# Designing an antibody Fv against a DUF3791 protein

The target is a DUF3791 domain-containing protein from Bacteroidales.

Target sequence: MSRTEKSKLDFTVALIAEFASAYKLKQKQAFNYLNRFKGIQFLHKHYEVLHTQSFEDVIESLVMVCRNNGGQLA

Starting design, numbered sequentially along each chain: VH: QVQLVQSGAEVKKPGASVKVSCKASGYTFTDYPMHWVRQAPGQGLEWMGRISLRRGWIKYAPRLQDRVTMTRDTSTSTVYMELSSLRSEDTAVYYCARDVGIYPLAYWGQGTTVTVSS VL: DVVMTQSPLSLPVTLGQPASISCKSSQSLSKYGGPPVVHWFQQRPGQSPRRLIYKTSERYSGVPDRFSGSGSGTDFTLKISRVEAEDVGVYYCMQVFDGPYTFGQGTRLEIK

In silico complex, binder last:
């Protein structure tokens, strides 16, 4: 695993935990939701910009991406 | 087309408050956070804070947090910025600006001139 | 707080000549091992700021290809290969790293 790929993974794990906290979900529930509705894909695709932003701002983007892909969390 | 239309110019005395509005159109209002940025005459840009319209999370610039309040009205697609205890150094053009996904401050309002003078 | 420092603050340029604007951050704009990121805005006389470059080097749609951005570490550059009359204005770099957004002081580009 490259250093860049490890950094993306670490960022993704951190965002899953923060998303779970924001929605009072277990981390597995948050991962399953984000994965199903293209949130994980979004984090990886836009890592270079997103990693500089606050967790609150990234969570707002995740909510919108997931809703545009069928997610129901508001 | 995304449009951010702000309220008109204001003249205030020191110690007063001002409330500037920013009406959004051309997108789903709650999808993107709104920021406020000000620019004193002949000076650069100063970020004042942002309001997350879906979650209601607000972050203010630490220098202004005691005097600024940001609110929203989803029924009119409008965001408000209120600055209290005005001083002459608060004379500036106040802009609303919004993110688009990963693109920060992608769209800007026309600006609202606030003049604070005795 | 991250301080963004631009130079020069005033940049007179002859039409058709290149222009280069420097922006330096007071600390690294990278976490999780990702690349540092800066955004650029243009403010023409009497107008609101508008988007120009995002993610250090990517032009927004409608931005002429004479504009380019680059950078690494704490040093970032905006270049205009051939300055045109409509390029007159103030250019700002901006960072969004983990907190308050902060802008450089602005670089005023003028034609001489």
């Amino acid at each position: 695993m490259s250093r860049t790929e490890k950094s993306k993974l670490d960022f993704t794990v951190a965002l899953i935990a923060e998303f779970a906290s924001a929605y009072k979900l277990k981390q597995k529930q948050a991962f399953n939701y984000l994965n199903r509705f293209k949130g994980i894909q979004f984090l990886h695709k836009h890592y270079e910009v997103l990693h500089t932003q606050s967790f609150e701002d990234v969570i707002e983007s995740l909510v919108m991406v997931c809703r545009n892909n069928g997610g129901q969390l508001a | 087309q995304v449009q951010l239309v702000q309220s008109g110019a204001e003249v205030k005395k020191p110690g007063a408050s001002v409330k500037v509005s920013c009406k959004a159109s051309g997108y789903t209002f709650t999808d993107y956070p709104m920021h406020w940025v000000r620019q004193a005459p002949g000076q650069g840009l100063e970020w004042m804070g942002r309001i997350s319209l879906r979650r209601g999370w607000i972050k203010y610039a630490p220098r202004l947090q005691d005097r600024v309040t940001m609110t929203r009205d989803t029924s009119t697609s409008t965001v408000y910025m209120e600055l209290s205890s005005l001083r002459s150094e608060d004379t500036a053009v106040y802009y609303c600006a919004r993110d688009v996904g990963i693109y920060p401050l992608a769209y800007w309002g026309q600006g609202t001139t606030v003049t604070v003078s005795s | 707080d991250v301080v963004m420092t631009q130079s020069p603050l005033s940049l007179p340029v002859t039409l058709g000549q290149p222009a280069s604007i420097s922006c330096k951050s007071s600390q690294s704009l990278s976490k999780y091992g990702g690349p540092p990121v800066v955004h650029w805005f243009q403010q023409r006389p009497g107008q609101s700021p508008r988007r120009l470059i995002y993610k250090t080097s990517e032009r927004y749609s409608g931005v002429p290809d004479r504009f380019s951005g680059s950078g690494s570490g704490t040093d970032f550059t905006l270049k205009i290969s051939r300055v045109e009359a409509e390029d007159v204005g103030v250019y700002y770099c901006m960072q969004v790293f983990d907190g308050p957004y902060t802008f450089g002081q602005g670089t005023r580009l003028e034609i001489k």

All structures and binding effects described here are computed by a model rather than measured.

## 1. VL G34S/D98E

In the starting design, the first template, VL G34 and D98 form backbone hydrogen bonds to target Y47 and T52, respectively. What does G34S/D98E do?

Prediction: Predicted binding is much weaker, with no reliable pose. Glycine may allow a loop shape that serine resists, but the two mutations are not separated.

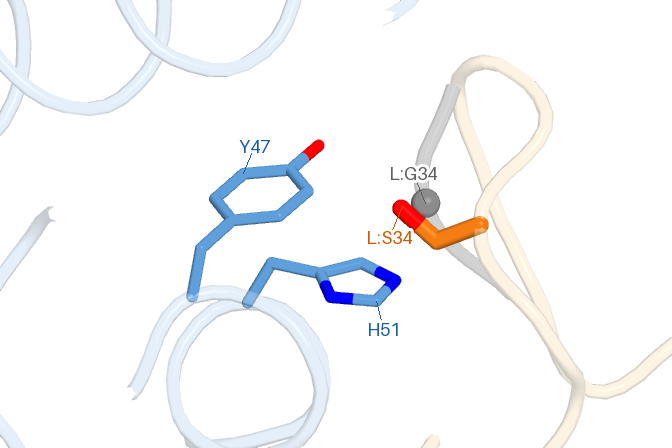
VL G34S beside target Y47 and H51, with the old side chain gray, the new one orange and target residues blue. Throughout, dashed lines are the polar contacts of just the one model drawn; the text counts only contacts that most of the models share.

## 2. VL K31L/G33D/P35K

VL K31 contacts target H51, T52 and Q53, VL G33 grazes target S7 and Y47, and VL P35 meets target E48 and H51. How does K31L/G33D/P35K fare?

Prediction: It is predicted to weaken binding. Its placement is too uncertain for contacts to explain why.

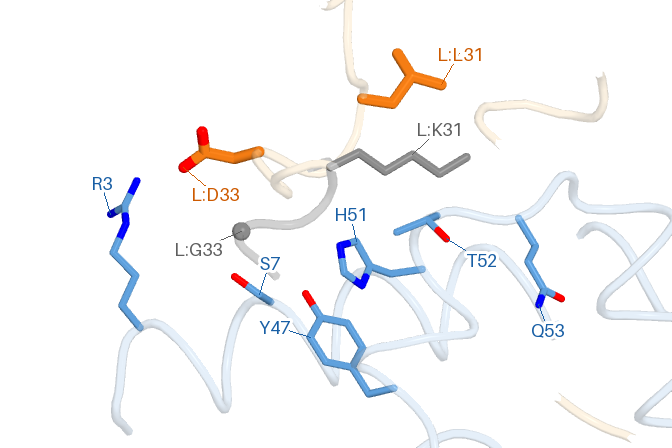
VL K31L/G33D overlaid on the template's pose, near target S7, Y47, H51 and Q53.

## 3. VH I58T and VL K31R/F97Y

VL K31 hydrogen-bonds to target H51 and Q53, VL F97 brushes target T52, and VH I58 has no lasting contact. Do these mutations matter?

Prediction: Expected affinity is about the same, so the template stays. VL R31 bonds to the backbone of target H51 and Q53, suggesting that either long, positive side chain serves.

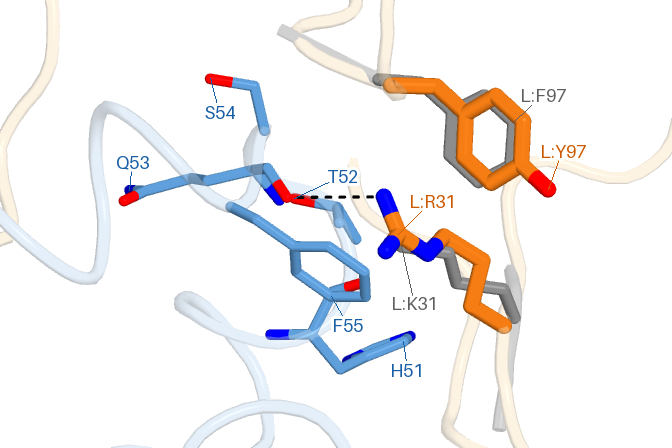
VL K31R/F97Y with target H51 through F55.

## 4. VH W57Y and VL Y32H/D98I

VH W57 rests against target A22, E56 and I59, VL Y32 covers target D10, F11, A14 and Y47, and VL D98 bonds to target T52. What happens when all three change?

Prediction: Affinity is expected to fall sharply, and no dependable complex emerges. Smaller rings may cover these partly nonpolar patches poorly, though VL D98I could also contribute.

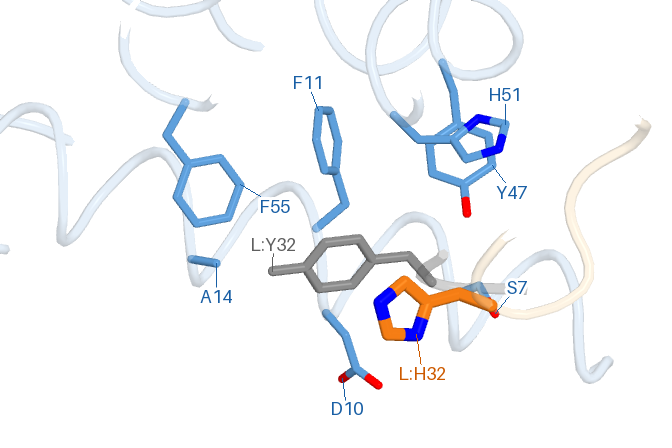
VL Y32H among target D10, F11, A14 and Y47.

## 5. VH D31H/G101N

VH D31 lies against target M64, while VH G101 skims target S61. What follows from D31H/G101N?

Prediction: Predicted binding hardly changes, and neither mutation is kept. VH H31 retains the packing and VH N101 only grazes the target, so both sites seem tolerant.

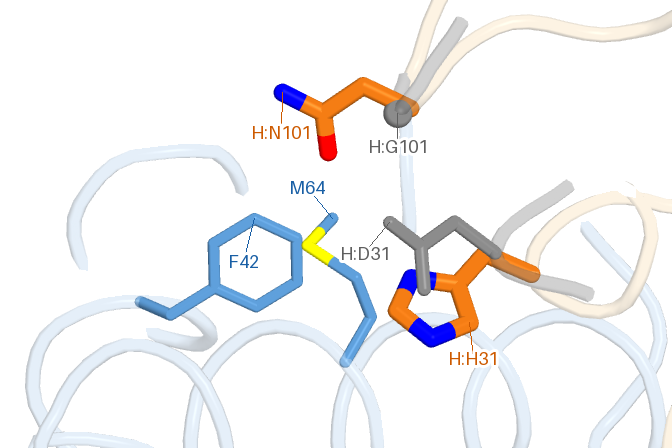
VH D31H/G101N with target F42 and M64.

## 6. VH R55V and VL P35S/D98S

VH R55 hydrogen-bonds to the backbone of target A22 and leans on target Y23. VL P35 and D98 make backbone bonds to target H51 and T52. What is the combined effect of replacing them?

Prediction: The variant is predicted to weaken binding greatly and cannot be placed reliably. Valine lacks arginine's reach and side-chain hydrogen bonding, one plausible cause.

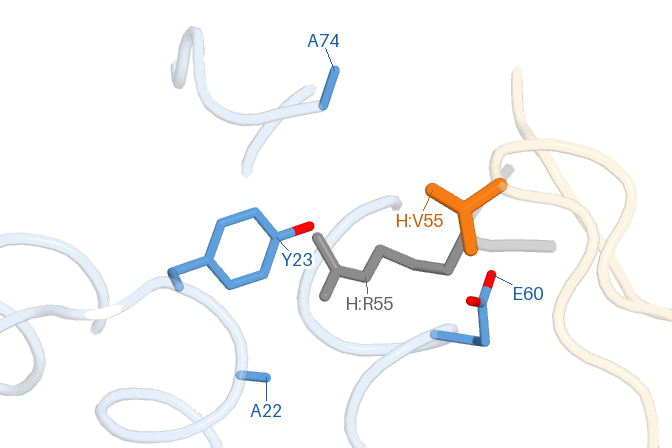
VH R55V overlaid on the template's pose, near target A22, Y23 and E60.

## 7. VL G34R/P35I

The backbones of VL G34 and P35 bond to target Y47 and H51. How does this loop respond to G34R/P35I?

Prediction: Modelled binding is far weaker, and the pose is unresolved. Replacing flexible glycine and rigid proline together may distort the turn.

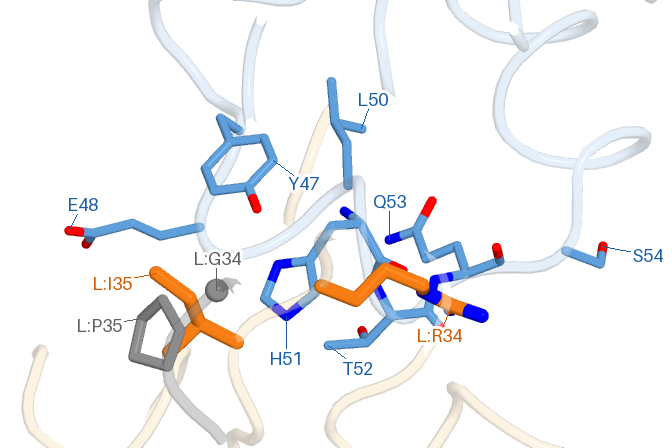
VL G34R/P35I overlaid on the template's pose, near target Y47, E48 and H51.

## 8. VH I102N and VL V96S

VH I102 nestles against target F42, H46, V49 and L50, while VL V96 lightly touches target T52 and Q53. What do polar replacements do?

Prediction: They are expected to reduce affinity greatly, leaving no trustworthy pose. Asparagine probably suits this largely hydrophobic patch poorly, although its effect is not isolated.

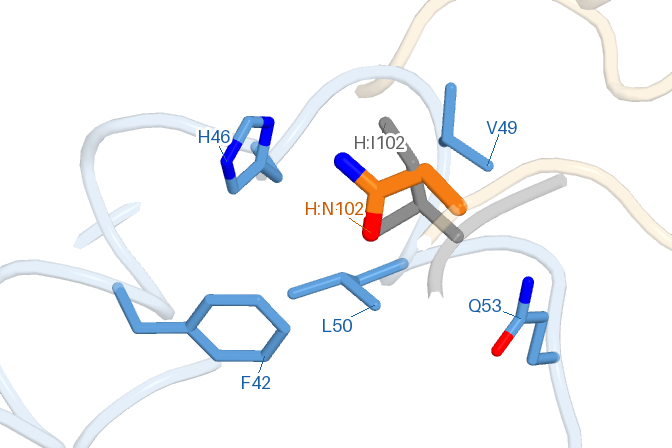
VH I102N overlaid on the template's pose, near target F42, H46, V49 and L50.

## 9. VH Y32F/R50Y/W57S

VH Y32 contacts target M64, VH R50 forms a salt bridge with target D57, and VH W57 covers target A22, E56 and I59. What results from Y32F/R50Y/W57S?

Prediction: Predicted binding is much weaker, with no clear docking arrangement. Removing both a positive charge and a broad ring from an acidic helix is a likely reason.

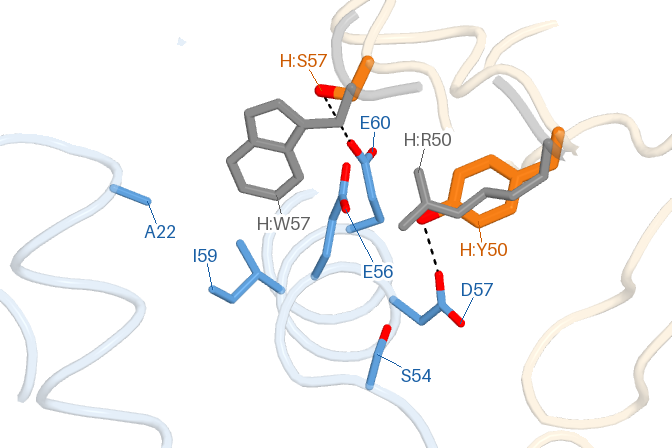
VH R50Y/W57S with target A22, E56, D57 and I59.

## 10. VH T30I and VL L29R

VH T30 makes no consistent contact, and VL L29 only brushes target H51 and T52. What comes of mutating both?

Prediction: Predicted binding is much stronger, and this variant becomes the template. VH I30 still lacks steady contact, and VL R29 sits near the like-charged target R3, so their own contacts do not explain the gain. Elsewhere, VH R50 gains a hydrogen bond to target S54 and VH R54 a salt bridge to target E60, suggesting that the binder settles differently.

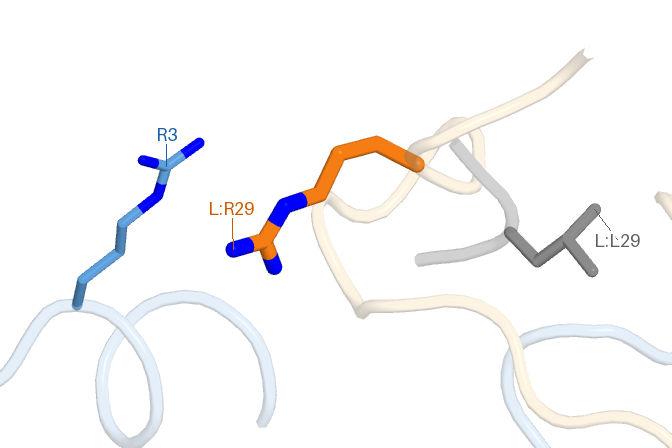
VL L29R near target R3, with the old binder overlaid on the new pose.

## 11. VL K55H/G99Q

VL K55 forms a salt bridge with target E48 and touches target V49. VL G99 skims target T52 through S54. How does K55H/G99Q compare with the template?

Prediction: It is expected to reduce affinity substantially. VL Q99 hydrogen-bonds to target S54, but VL H55 loses the salt bridge. Mostly neutral histidine may be a poor partner for glutamate.

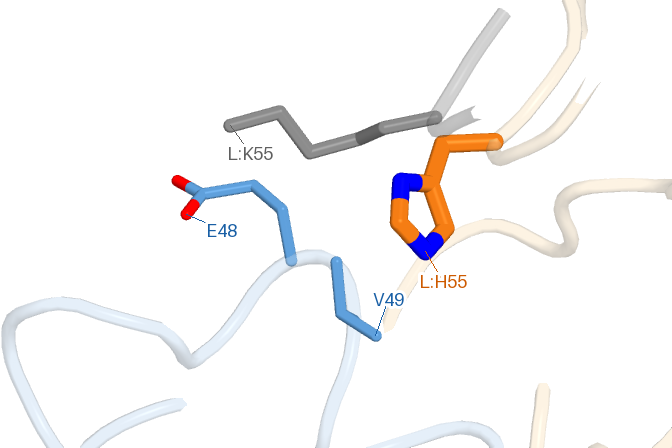
VL K55H with target E48 and V49.

## 12. VL F97Y/D98E

VL F97 grazes target T52, to which VL D98 bonds backbone to backbone. Does F97Y/D98E alter binding?

Prediction: Computed binding is essentially unchanged, and the template stands. Both contacts persist, presumably because a backbone bond can accommodate a slightly longer acidic side chain.

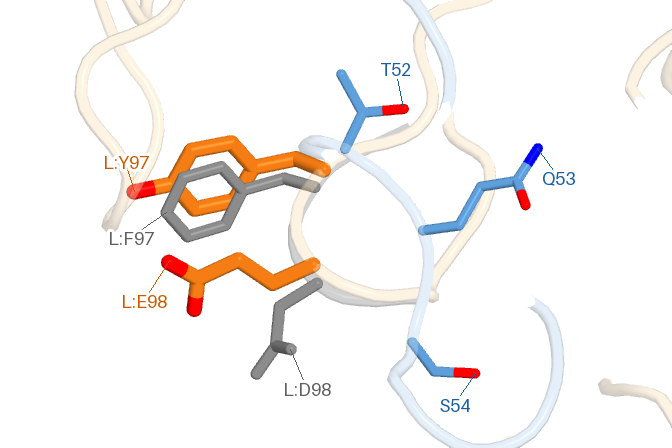
VL F97Y/D98E with target T52, Q53 and S54.

## 13. VH Y32L/W57R and VL G34H

VH Y32 meets target M64, VH W57 spans target A22, E56, I59 and E60, and VL G34 bonds to target Y47. Where do these mutations lead?

Prediction: They are predicted to weaken binding severely. VH L32 keeps its contact, but VH R57 packs against target E56 alone, and VL H34 trades the backbone bond for packing. Reduced helix coverage or a strained VL loop could be responsible.

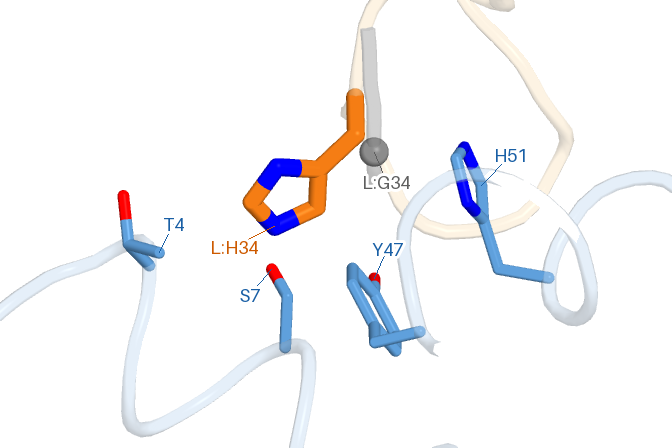
VL G34H with target T4, S7, Y47 and H51.

## 14. VL R29K/G99S

VL R29 lies near target R3, and VL G99 brushes target T52 through S54. What is the effect of R29K/G99S?

Prediction: Expected affinity drops steeply. Neither new residue holds a steady contact, and VL G34 and P35 lose their backbone bonds, hinting that the VL loops shift.

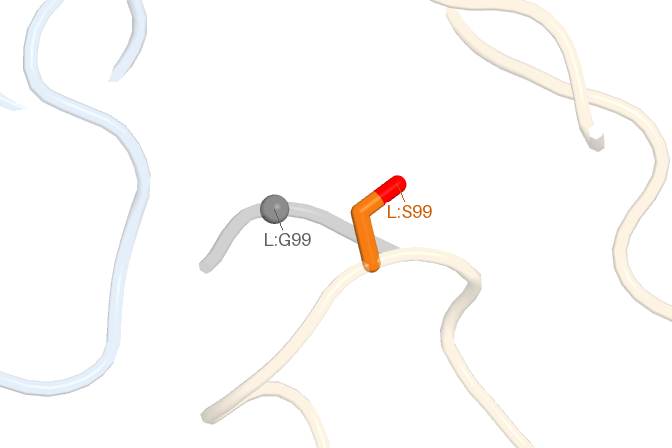
VL G99S, with the old binder overlaid on the new pose and no target residue near enough to draw.

## 15. VH S52K/G101N and VL G34Q

VH S52 hydrogen-bonds to target E60, VL G34 bonds to target Y47, and VH G101 has no stable contact. How do longer side chains fare?

Prediction: Predicted binding is far weaker, although VH K52 gains a salt bridge to target D57. VL Q34 loses the backbone bond, and VH R50, R54 and R55 each lose a contact. Every variant replacing VL G34 has fared badly, which implicates the glycine without isolating it.

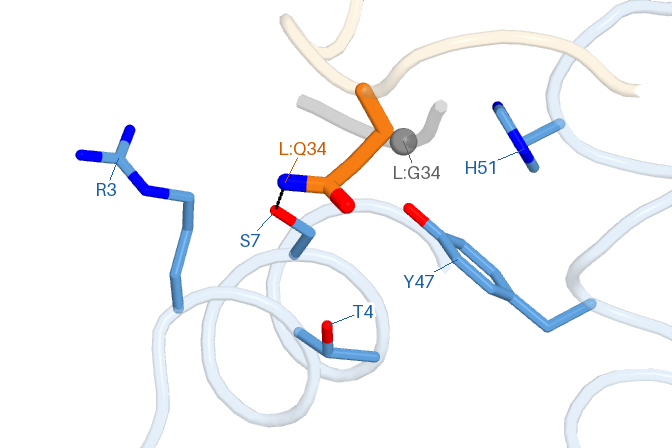
VL G34Q with target S7, Y47 and H51.

## 16. VH W57M/I102Y

VH W57 lies across target A22, E56, I59 and E60, and VH I102 against target F42, H46, V49 and L50. What does W57M/I102Y change?

Prediction: Modelled binding stays about level, so the template remains. VH M57 touches target E56, and VH Y102 retains most of the isoleucine's contacts. Bulky, largely nonpolar side chains may suffice at both sites.

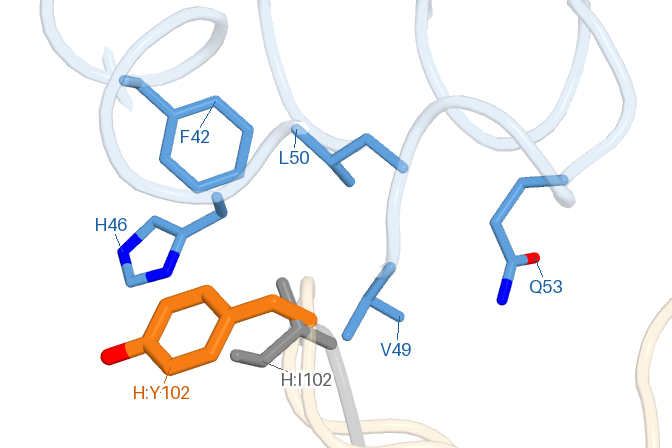
VH I102Y with target F42, H46, V49 and L50.

## 17. VL Y32M/P35S

VL Y32 packs against target F11, A14 and F55 and makes backbone bonds to target S7 and Y47. VL P35 bonds to target H51. What about Y32M/P35S?

Prediction: Expected affinity is similar, and the mutations are not carried forward. VL M32 still contacts target F11 and VL S35 keeps its backbone bond, which may be enough.

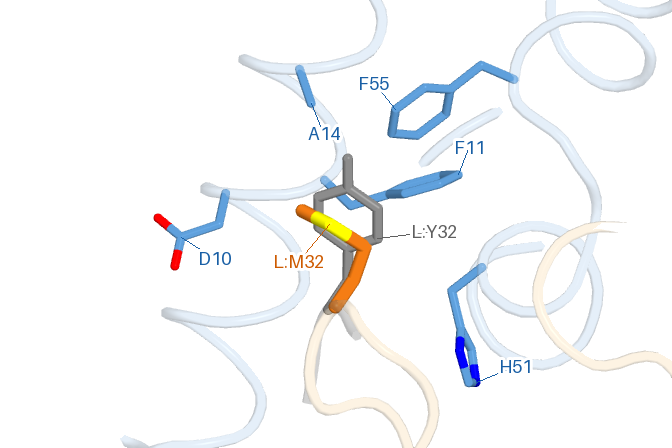
VL Y32M with target F11, A14 and F55.

## 18. VH S52L/D99N and VL V96I

VH S52 hydrogen-bonds to target E60, VH D99 has no regular contact, and VL V96 sits against target T52 and Q53. How does this combination perform?

Prediction: It is predicted to strengthen binding and becomes the template. VH L52 gives up the hydrogen bond and packs against target E56, which also gains a salt bridge from VH R50. VL I96 keeps valine's partners, and VH N99 has no steady contact. Added packing and less negative charge may help, but no single mutation can be credited.

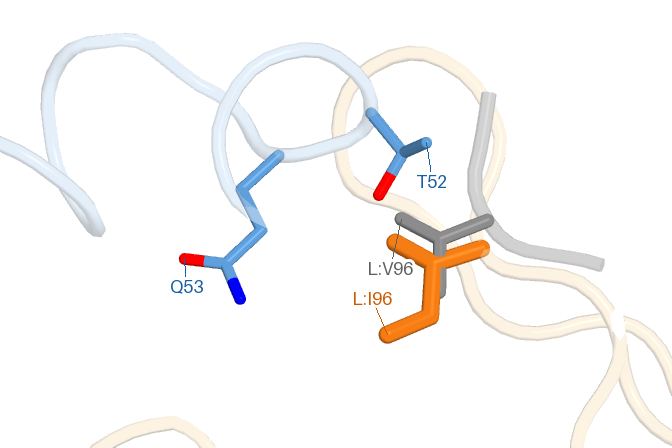
VL V96I with target T52 and Q53.

## What this target wants

The best design is variant 18, carrying VH T30I/S52L/D99N and VL L29R/V96I. Its predicted binding is much stronger than the starting design's, with a confidently modelled interface.

Final design: VH: QVQLVQSGAEVKKPGASVKVSCKASGYTFIDYPMHWVRQAPGQGLEWMGRILLRRGWIKYAPRLQDRVTMTRDTSTSTVYMELSSLRSEDTAVYYCARNVGIYPLAYWGQGTTVTVSS VL: DVVMTQSPLSLPVTLGQPASISCKSSQSRSKYGGPPVVHWFQQRPGQSPRRLIYKTSERYSGVPDRFSGSGSGTDFTLKISRVEAEDVGVYYCMQIFDGPYTFGQGTRLEIK

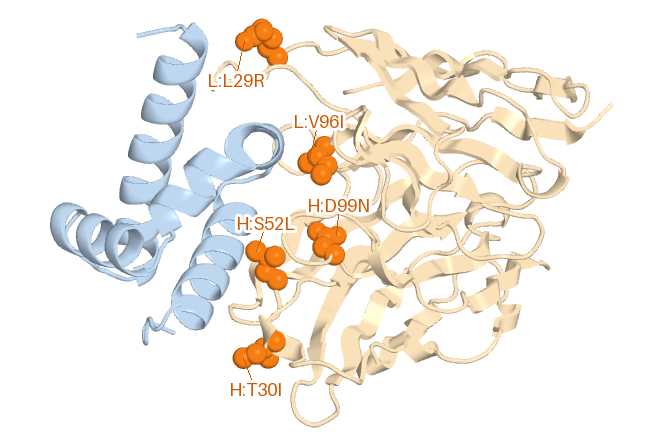
The final complex, with the target pale blue, the binder pale orange and side chains that differ from the start as orange spheres.

The predictions favor positive side chains facing the target's acids: VH R50 at target E56 and D57, VH R54 at target E60, and VL K55 at target E48. VH R55 adds a hydrogen bond to the backbone of target A22.

They also favor bulky, largely nonpolar residues: isoleucine or tyrosine at VH 102 against target F42 and H46, tryptophan or methionine at VH 57 along the acidic helix, and tyrosine or methionine at VL 32 against target F11. Backbone bonds from VL 35, 98 and 99 hold target H51 and T52. The five retained mutations are supported only as two groups.

Changes to avoid, all inferred from combined mutations, are replacing VL G34 or G99, removing the charges at VH R50, VH R55 or VL K55, and placing small polar residues at VH 57 or 102.